Side-chain changes in a nanobody against a peptidase A2 domain-containing protein

The target was a peptidase A2 domain-containing protein, or possibly one domain of it: MEFSYRDDKPIVPVFVGEKALIELIGIIDTGADYCTLPSDICEKLSFSKIKDIELNIPGGTLVAPLYQGIITIGRAKKEIEIAGLSLPPRLNIDSLIGRNFFGKFDLHLLGKRRKLIIDF

The starting binder was this nanobody, numbered sequentially along the chain: QGQLVESGGGLVQPGGSLRLSCADAGDEFGYYMMAWYRQAPGKERELVARIRYGDRTYYADFVKGRFTISRDNAKSTLYLQMNSLKPEDTAMYYCARRRPFDPSYAYWGQGTRVTVSA

In silico complex, binder last:
């Protein structure tokens, strides 16, 4: 499945929840163990909180709730663990897409062609 | 399953203002990516403005500075405030909500007509 880069970044539409009605902007982050979503979305959609986890961030660590929730990217719909984290507004990115979503897929970052390919 | 219903169109003189409304009964209204499109006779629909999670907005170049997209989540209503209207703004105006896996909008209202003429 192929996506064009946006702002020279591997940005993808991310749909959230069983009905997939909420659309967010996600970025592929090979350094992230977990996908992230804003906690208010996780709570609005009644995702079950599993536990609190520590996340490694620039400048230290952060404690965040971990939810069991549903993310859809392209045709891939997965129920996965999701860290509740709001990203800085200036990034214009709502969600990090981590290895627990794409770690079993072949991921192709084609910088010269400005394309992202995910082989599910 | 919401139904999108536009209102607020009408006849207005050049330089005038209108406020369009779009009602939607969706449960996750404040989290939707929603947009206003317009279509003049004989032309394709074109994006006017978009709003997404966090009330972040985008405007087409031709309307930047004159129109403001907003929403009231308590009333599940999307708005387009249109100022400094020009004859070329004459069109049917549609609100739209995206559907999954398709950047096209799958849910459209019936439209509301805006006519700008002396």
């Amino acid at each position: 499945m192929e996506f064009s880069y946006r702002d020279d970044k591997p940005i993808v539409p991310v749909f959230v929840g069983e009905k997939a009605l909420i659309e967010l902007i996600g970025i592929i982050d090979t350094g992230a163990d977990y996908c992230t979503l804003p906690s208010d979305i996780c709570e609005k959609l009644s995702f079950s909180k599993i536990k609190d986890i520590e996340l490694n961030i620039p400048g230290g660590t952060l404690v965040a709730p971990l939810y069991q929730g549903i993310i859809t990217i392209g045709r891939a719909k997965k129920e996965i663990e999701i860290a509740g984290l709001s990203l800085p507004p200036r990034l214009n990115i709502d969600s990090l897409i981590g290895r627990n979503f794409f770690g079993k897929f072949d991921l192709h970052l084609l910088g010269k062609r400005r394309k992202l390919i995910i082989d599910f | 399953q919401g139904q999108l219903v536009e209102s607020g169109g009408g006849l207005v003189q050049p330089g005038g203002s209108l406020r369009l409304s779009c009602a939607d009964a969706g449960d996750e209204f404040g989290y939707y990516m929603m947009a206003w499109y317009r279509q003049a006779p004989g032309k394709e629909r074109e994006l006017v403005a978009r709003i997404r999670y966090g009330d972040r907005t985008y405007y087409a170049d031709f309307v930047k500075g004159r129109f403001t997209i907003s929403r009231d989540n308590a009333k599940s209503t999307l708005y387009l405030q249109m100022n400094s209207l020009k004859p070329e703004d004459t069109a049917m105006y549609y609100c739209a909500r995206r559907r999954p896996f398709d950047p096209s909008y799958a849910y459209w209202g019936q439209g509301t007509r805006v006519t700008v003429s002396a």

All structures were modeled, and every effect on binding was estimated from them without an experimental test.

In trial 1, R to N at position 52, in the binder's CDR2 loop, was predicted to weaken binding. The change replaced a long, positively charged side chain with a short, neutral amide. Neither the starting design nor the variant could be placed reliably on the target, so contacts offered no explanation. The starting design remained the running best.

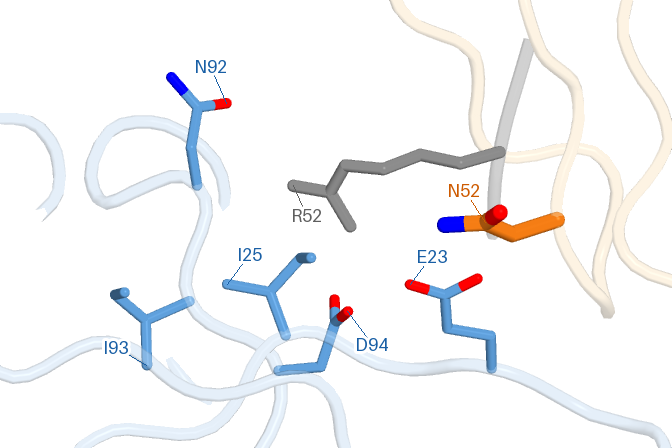
R to N at binder position 52, with the old side chain in gray, the new one in orange and target residues including I25, N92 and D94 in blue. Here and below, any dashes link polar atoms that lie close in one sampled model; some don't hold up in repeat predictions, and the text doesn't count them.

Trial 2 paired E to D at position 28, in CDR1, with Y to T at position 53, in CDR2, and produced looser predicted binding than the running best. One change shortened an acid and the other removed an aromatic ring. The binder's placement stayed uncertain, and neither change could be blamed separately. Both were dropped.

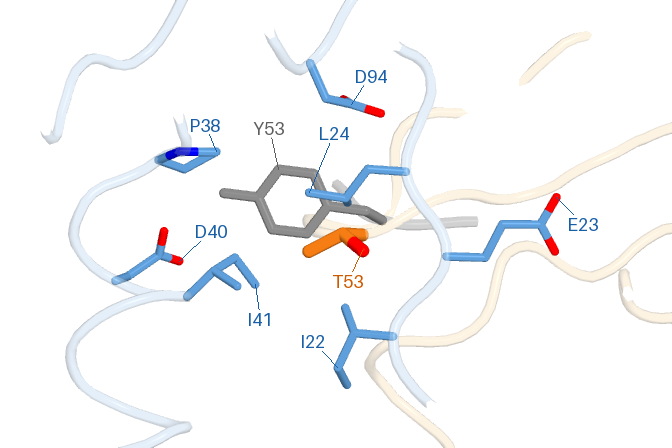
Y to T at binder position 53, shown with target residues L24, P38, D40 and I41.

Given E to I at position 28 in trial 3, the binder was expected to bind the target far better. It now took up a well-defined pose, with I28 resting against L21, I22 and K44 of the target. Leucine and isoleucine are nonpolar, as is the stem of a lysine, so this patch probably suited a branched hydrocarbon better than an acid that is costly to remove from water. The I28 variant became the running best.

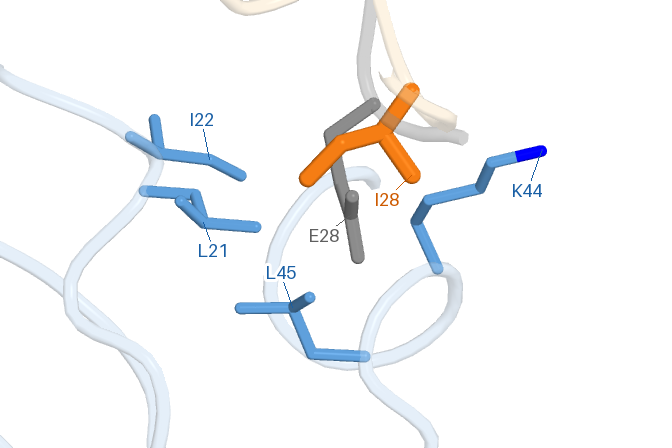
E to I at binder position 28, shown with target residues L21, I22, K44 and L45.

In trial 4, Y to L at position 31, in CDR1, together with P to F at position 100, in CDR3, greatly weakened predicted binding. In the running best, Y31 had lain against the target's I22, I41 and K44, and P100 against its F15. The variant had no dependable placement. Losing either set of contacts could have been responsible, and neither change was kept.

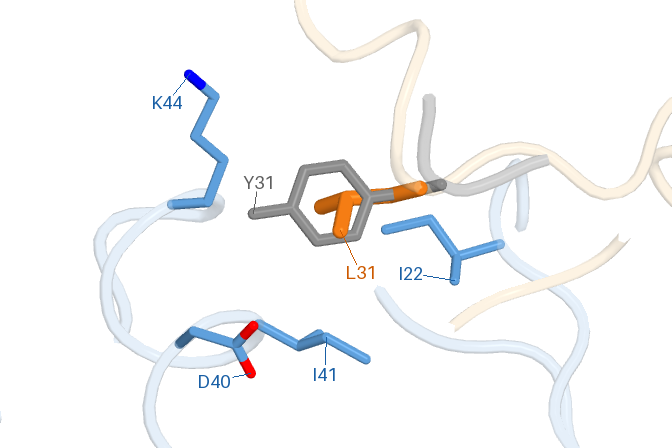
Y to L at binder position 31, shown with target residues I22, D40, I41 and K44.

Trial 5 made a single change, R in place of Y at position 31, which produced far looser modeled binding than the running best. The binder no longer settled into a clear pose. Arginine probably could not replace the ring's broad contact with target I22 and I41, and it may have brought a positive charge too near target K44. Y31 stayed.

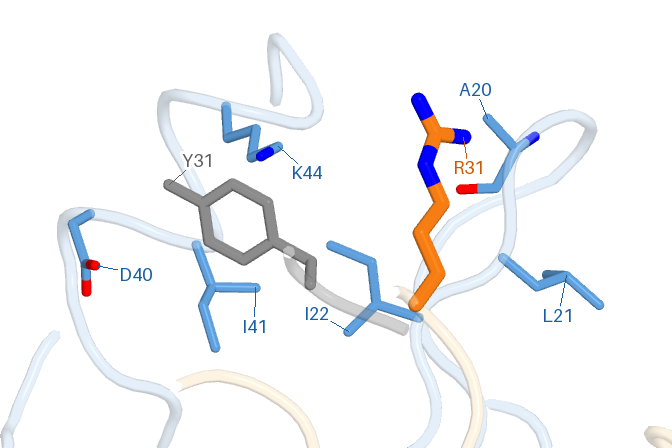
Y to R at binder position 31, shown with target residues L21, I22, I41 and K44.

With Y to N at position 31 in trial 6, the binder was predicted to bind much worse. The pose shifted: N31 touched target L21 and I22, hydrogen-bonded to the backbone of L21, and paired its own backbone with that of target E23, but it did not reach I41 or K44. The backbone of binder M33 also bonded to E23, while binder Y53 left the target's P38 and D40 for its I22 and K44. The new hydrogen bonds apparently did not repay the lost aromatic packing, and the change was discarded.

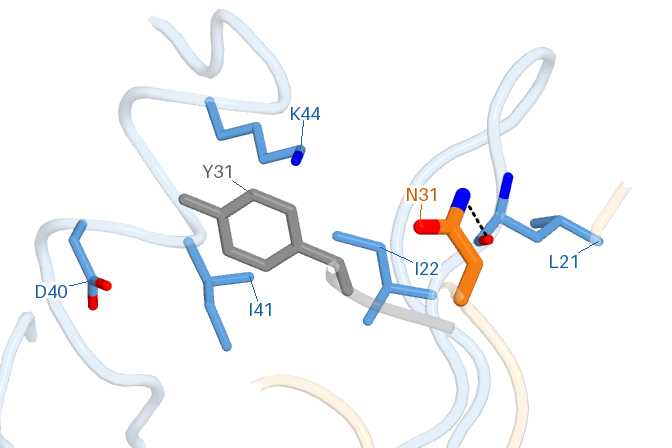
Y to N at binder position 31, shown with target residues L21, I22, I41 and K44.

In trial 7, I to M at position 28 had essentially no effect on predicted binding. M28 kept the contact with target K44 and exchanged the target's L21 and I22 for its L45. Since the two side chains fared alike with partly different partners, nonpolar character seemed to matter more here than exact shape. The running best retained I28.

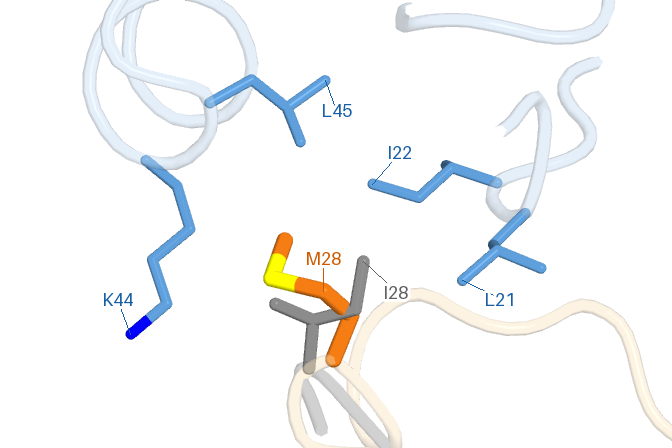
I to M at binder position 28, shown with target residues L21, I22, K44 and L45.

Compared with the running best, Y to K at position 53 in trial 8 produced far looser predicted binding. Y53 had nestled among the target's L24, P38, D40 and I41 and formed a hydrogen bond with D40. With lysine, no trustworthy pose emerged. A lysine could in principle pair with that aspartate, but its thin, flexible chain was probably a poor substitute for the ring. Y53 was kept.

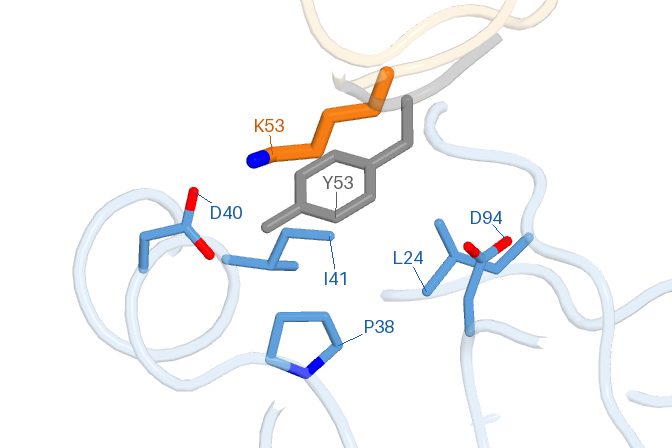
Y to K at binder position 53, laid onto the earlier design's pose, with target residues L24, P38, D40 and I41.

Given Y to V at position 32 and M to Y at position 33 in trial 9, the binder was expected to bind worse. These CDR1 residues had leaned on target L21 and E23, respectively. V32 made no lasting contact, and Y33 only grazed target I25. Binder R52 gained a hydrogen bond to the backbone of target N92, but this apparently did not offset the lost packing. The cost could not be divided between the changes, and both were set aside.

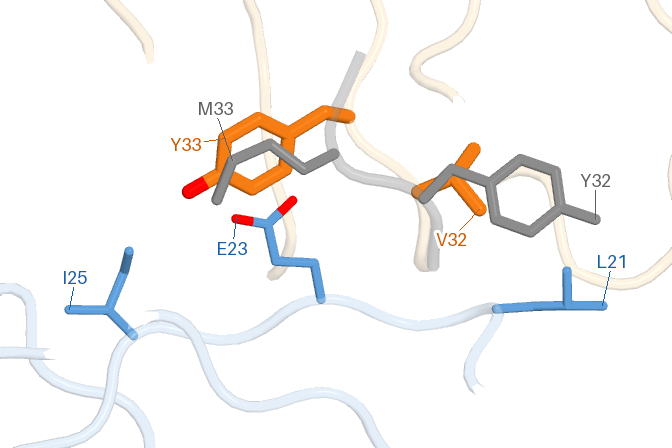
Y to V at binder position 32 and M to Y at position 33, shown with target residues L21, E23 and I25.

In trial 10, Y to H at position 31 and R to E at position 99 sharply weakened modeled binding. The pose became uncertain. Binder Y31 had been well seated on the target, whereas R99, in CDR3, had only brushed target F15. That made position 31 the more obvious suspect, although a charge reversal can act without close contact. Neither change was carried forward.

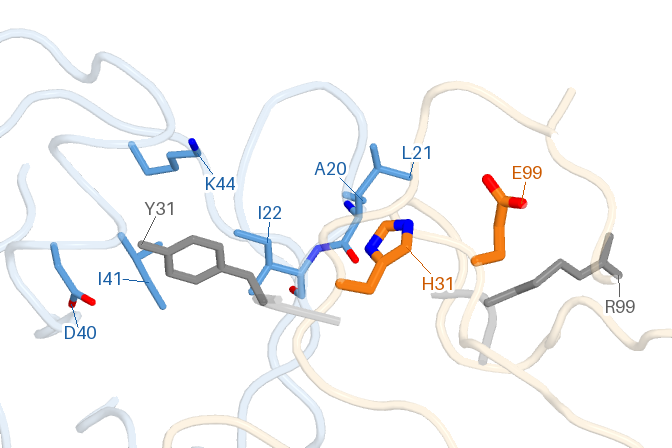
Y to H at binder position 31 and R to E at position 99, laid onto the earlier design's pose, with target residues I22, I41 and K44.

Trial 11 combined I to E at position 28 with Y to L at position 31, producing far looser predicted binding than the running best. The original side chains had shared the target's I22 and K44, and without them the binder could not be positioned with confidence. The result agreed with glutamate's earlier poor showing at position 28, but left the leucine's own effect unresolved. The running best was unchanged.

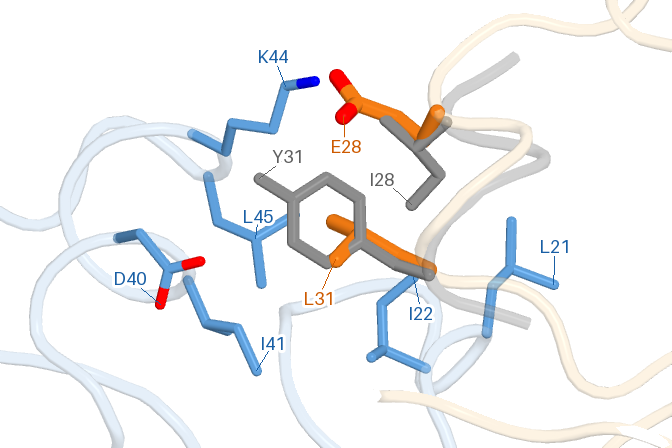
I to E at binder position 28 and Y to L at position 31, shown with target residues L21, I22, I41 and K44.

With Y to E at position 53 in trial 12, the binder was expected to bind far worse, and again it lacked a reliable pose. Glutamate might have been repelled by target D40. However, lysine had also fared badly here, so the simpler inference was that both lacked the ring that had fitted against the target's L24, P38 and I41. The tyrosine remained.

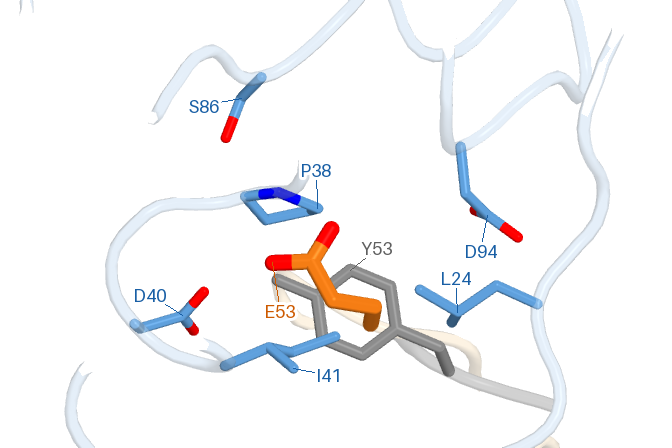
Y to E at binder position 53, shown with target residues L24, P38, D40 and I41.

In trial 13, Y to H at position 31 alone greatly weakened predicted binding and left the placement unresolved. Histidine is aromatic, but it is smaller and more polar than tyrosine and probably covered target I22 and I41 less well. This change was therefore sufficient for a large loss like that in trial 10, which did not prove the charge reversal at position 99 harmless. Y31 was retained.

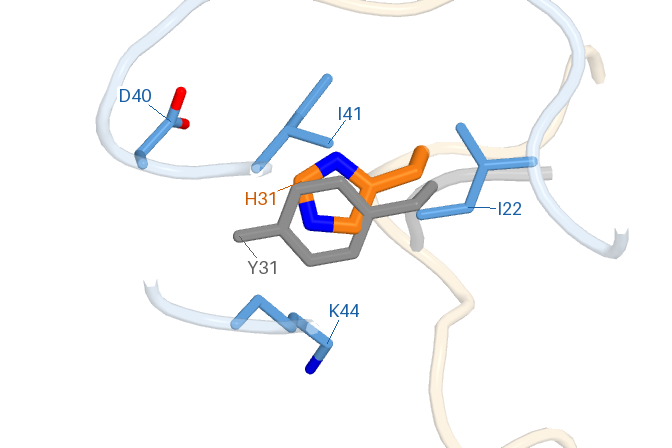
Y to H at binder position 31, shown with target residues I22, D40, I41 and K44.

In trial 14, R to L at position 52 produced looser computed binding than the running best. R52 had lain along target I25, hydrogen-bonded to target N92 and formed a salt bridge with target D94. Leucine preserved only the contact with I25, and the pose moved. This site seemed to use both the hydrocarbon stem of arginine and its charged tip, a reading that also fitted the asparagine result in trial 1. R52 stayed.

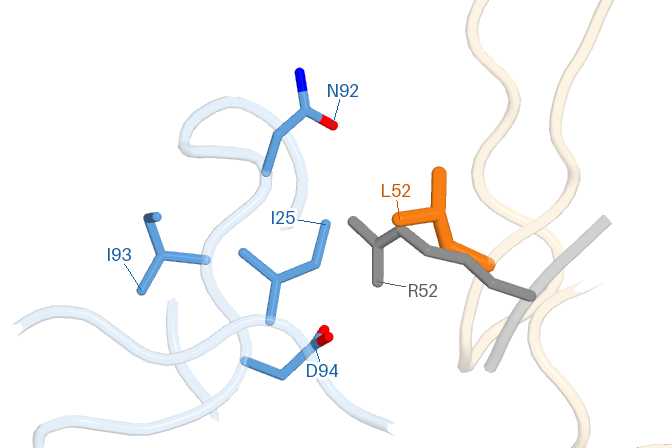
R to L at binder position 52, shown with target residues I25, N92, I93 and D94.

Given R to L at position 56 and P to A at position 100 in trial 15, the binder was predicted to bind better. In CDR2, R56 had pressed against target P89 and hydrogen-bonded to its backbone, whereas L56 only skimmed the target's P89 and N92. In CDR3, A100 gave up proline's contact with target F15 but made a backbone hydrogen bond to target E23, and binder R99 settled against F15. Unlike proline, alanine has a backbone NH and allows a wider range of conformations, which may have helped the loop fit. Neither change was tested alone, so the credit belonged to the pair. The running best now carried I28, L56 and A100.

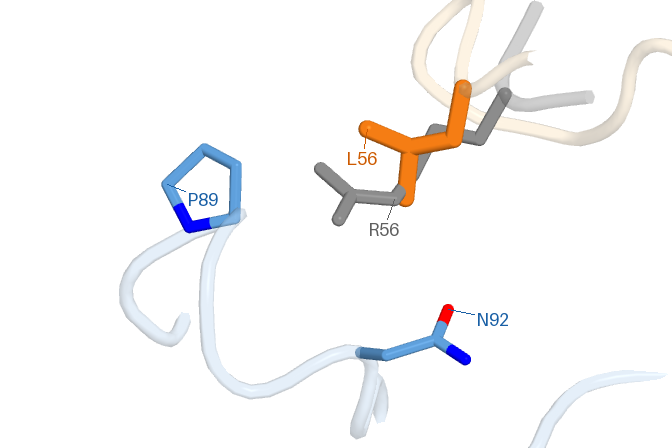
R to L at binder position 56, shown with target residues P89 and N92.

In trial 16, Y to L at position 31 with A to P at position 100 weakened predicted binding. L31 kept the tyrosine's target partners, I22, I41 and K44, and added L45. P100 lay against target E23 and I25 but lost the backbone hydrogen bond to E23. Elsewhere, binder Y32 met target I22, binder R99 formed a salt bridge with E23, and binder F101 also touched E23, while the binder's I28 and Y53 parted from target L21 and L24, respectively. The losses apparently outweighed the gains, though the share of each change was unknown. Both were rejected.

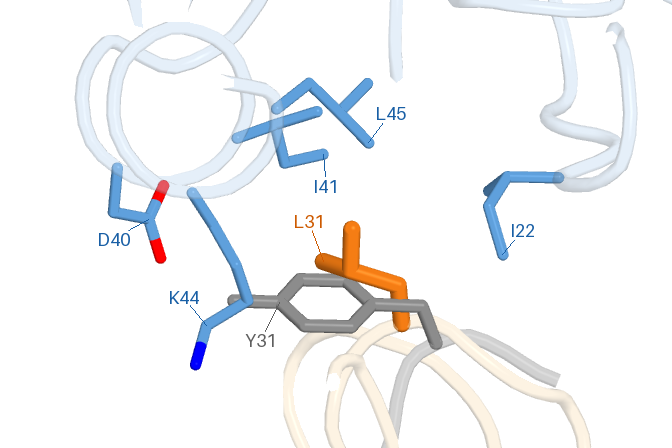
Y to L at binder position 31, shown with target residues I22, I41, K44 and L45.

In trial 17, A to F at position 100 produced tighter predicted binding than the running best. F100 preserved the backbone hydrogen bond to target E23 and added packing against target I25, so the gain probably came from covering nonpolar surface while keeping that bond. Phenylalanine had also been part of the unfavorable pair in trial 4. This result cast suspicion on the leucine at position 31 there, although the designs also differed at position 56. F100 was kept.

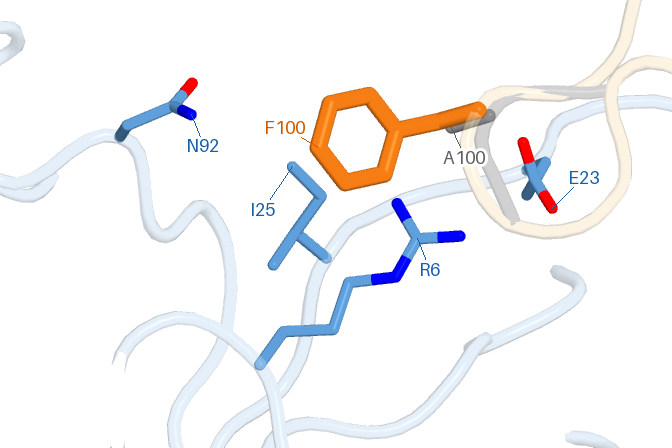
A to F at binder position 100, shown with target residues R6, E23, I25 and N92.

The best design overall differed from the start by E to I at position 28, R to L at position 56 and P to F at position 100. It had a confidently modeled interface and was predicted to bind far better than the start. Its sequence was: QGQLVESGGGLVQPGGSLRLSCADAGDIFGYYMMAWYRQAPGKERELVARIRYGDLTYYADFVKGRFTISRDNAKSTLYLQMNSLKPEDTAMYYCARRRFFDPSYAYWGQGTRVTVSA

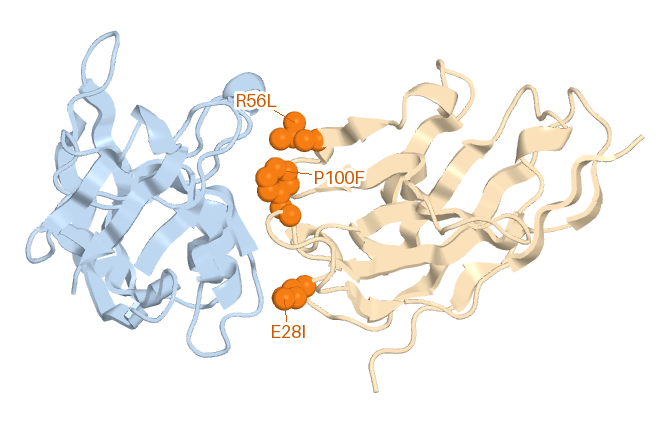
The whole final complex, with the target in pale blue, the binder in pale orange and the side chains that differ from the start as orange spheres.

In the binder's CDR1, the predictions favored a nonpolar side chain at position 28, with isoleucine and methionine about equal, and tyrosine at position 31. In the best design these positions together covered the target's L21, I22, I41 and K44, and the backbone of binder D27 hydrogen-bonded to K44. In CDR2, the predictions favored arginine at position 52, reaching target I25, N92 and D94, and tyrosine at position 53, combining packing on target L24, P38 and I41 with a hydrogen bond to D40. Leucine was acceptable at position 56, but its own contribution was not established.

In CDR3, the predictions favored phenylalanine at position 100, which offered a backbone hydrogen bond to target E23 and a large nonpolar side chain for target I25. Beside it, binder R99 rested on target F15 and E23. Binder F101, which was never varied, lay against the target's R6, I11, V12, P13 and I25 and made a backbone hydrogen bond to R6.

The predictions argued against an acid at binder position 28, a charged or smaller polar residue at 31, a neutral replacement for R52, and either charge at 53. Leucine at 31, proline at 100 and the joint replacement of Y32 and M33 also looked unfavorable, on the less direct evidence of paired changes.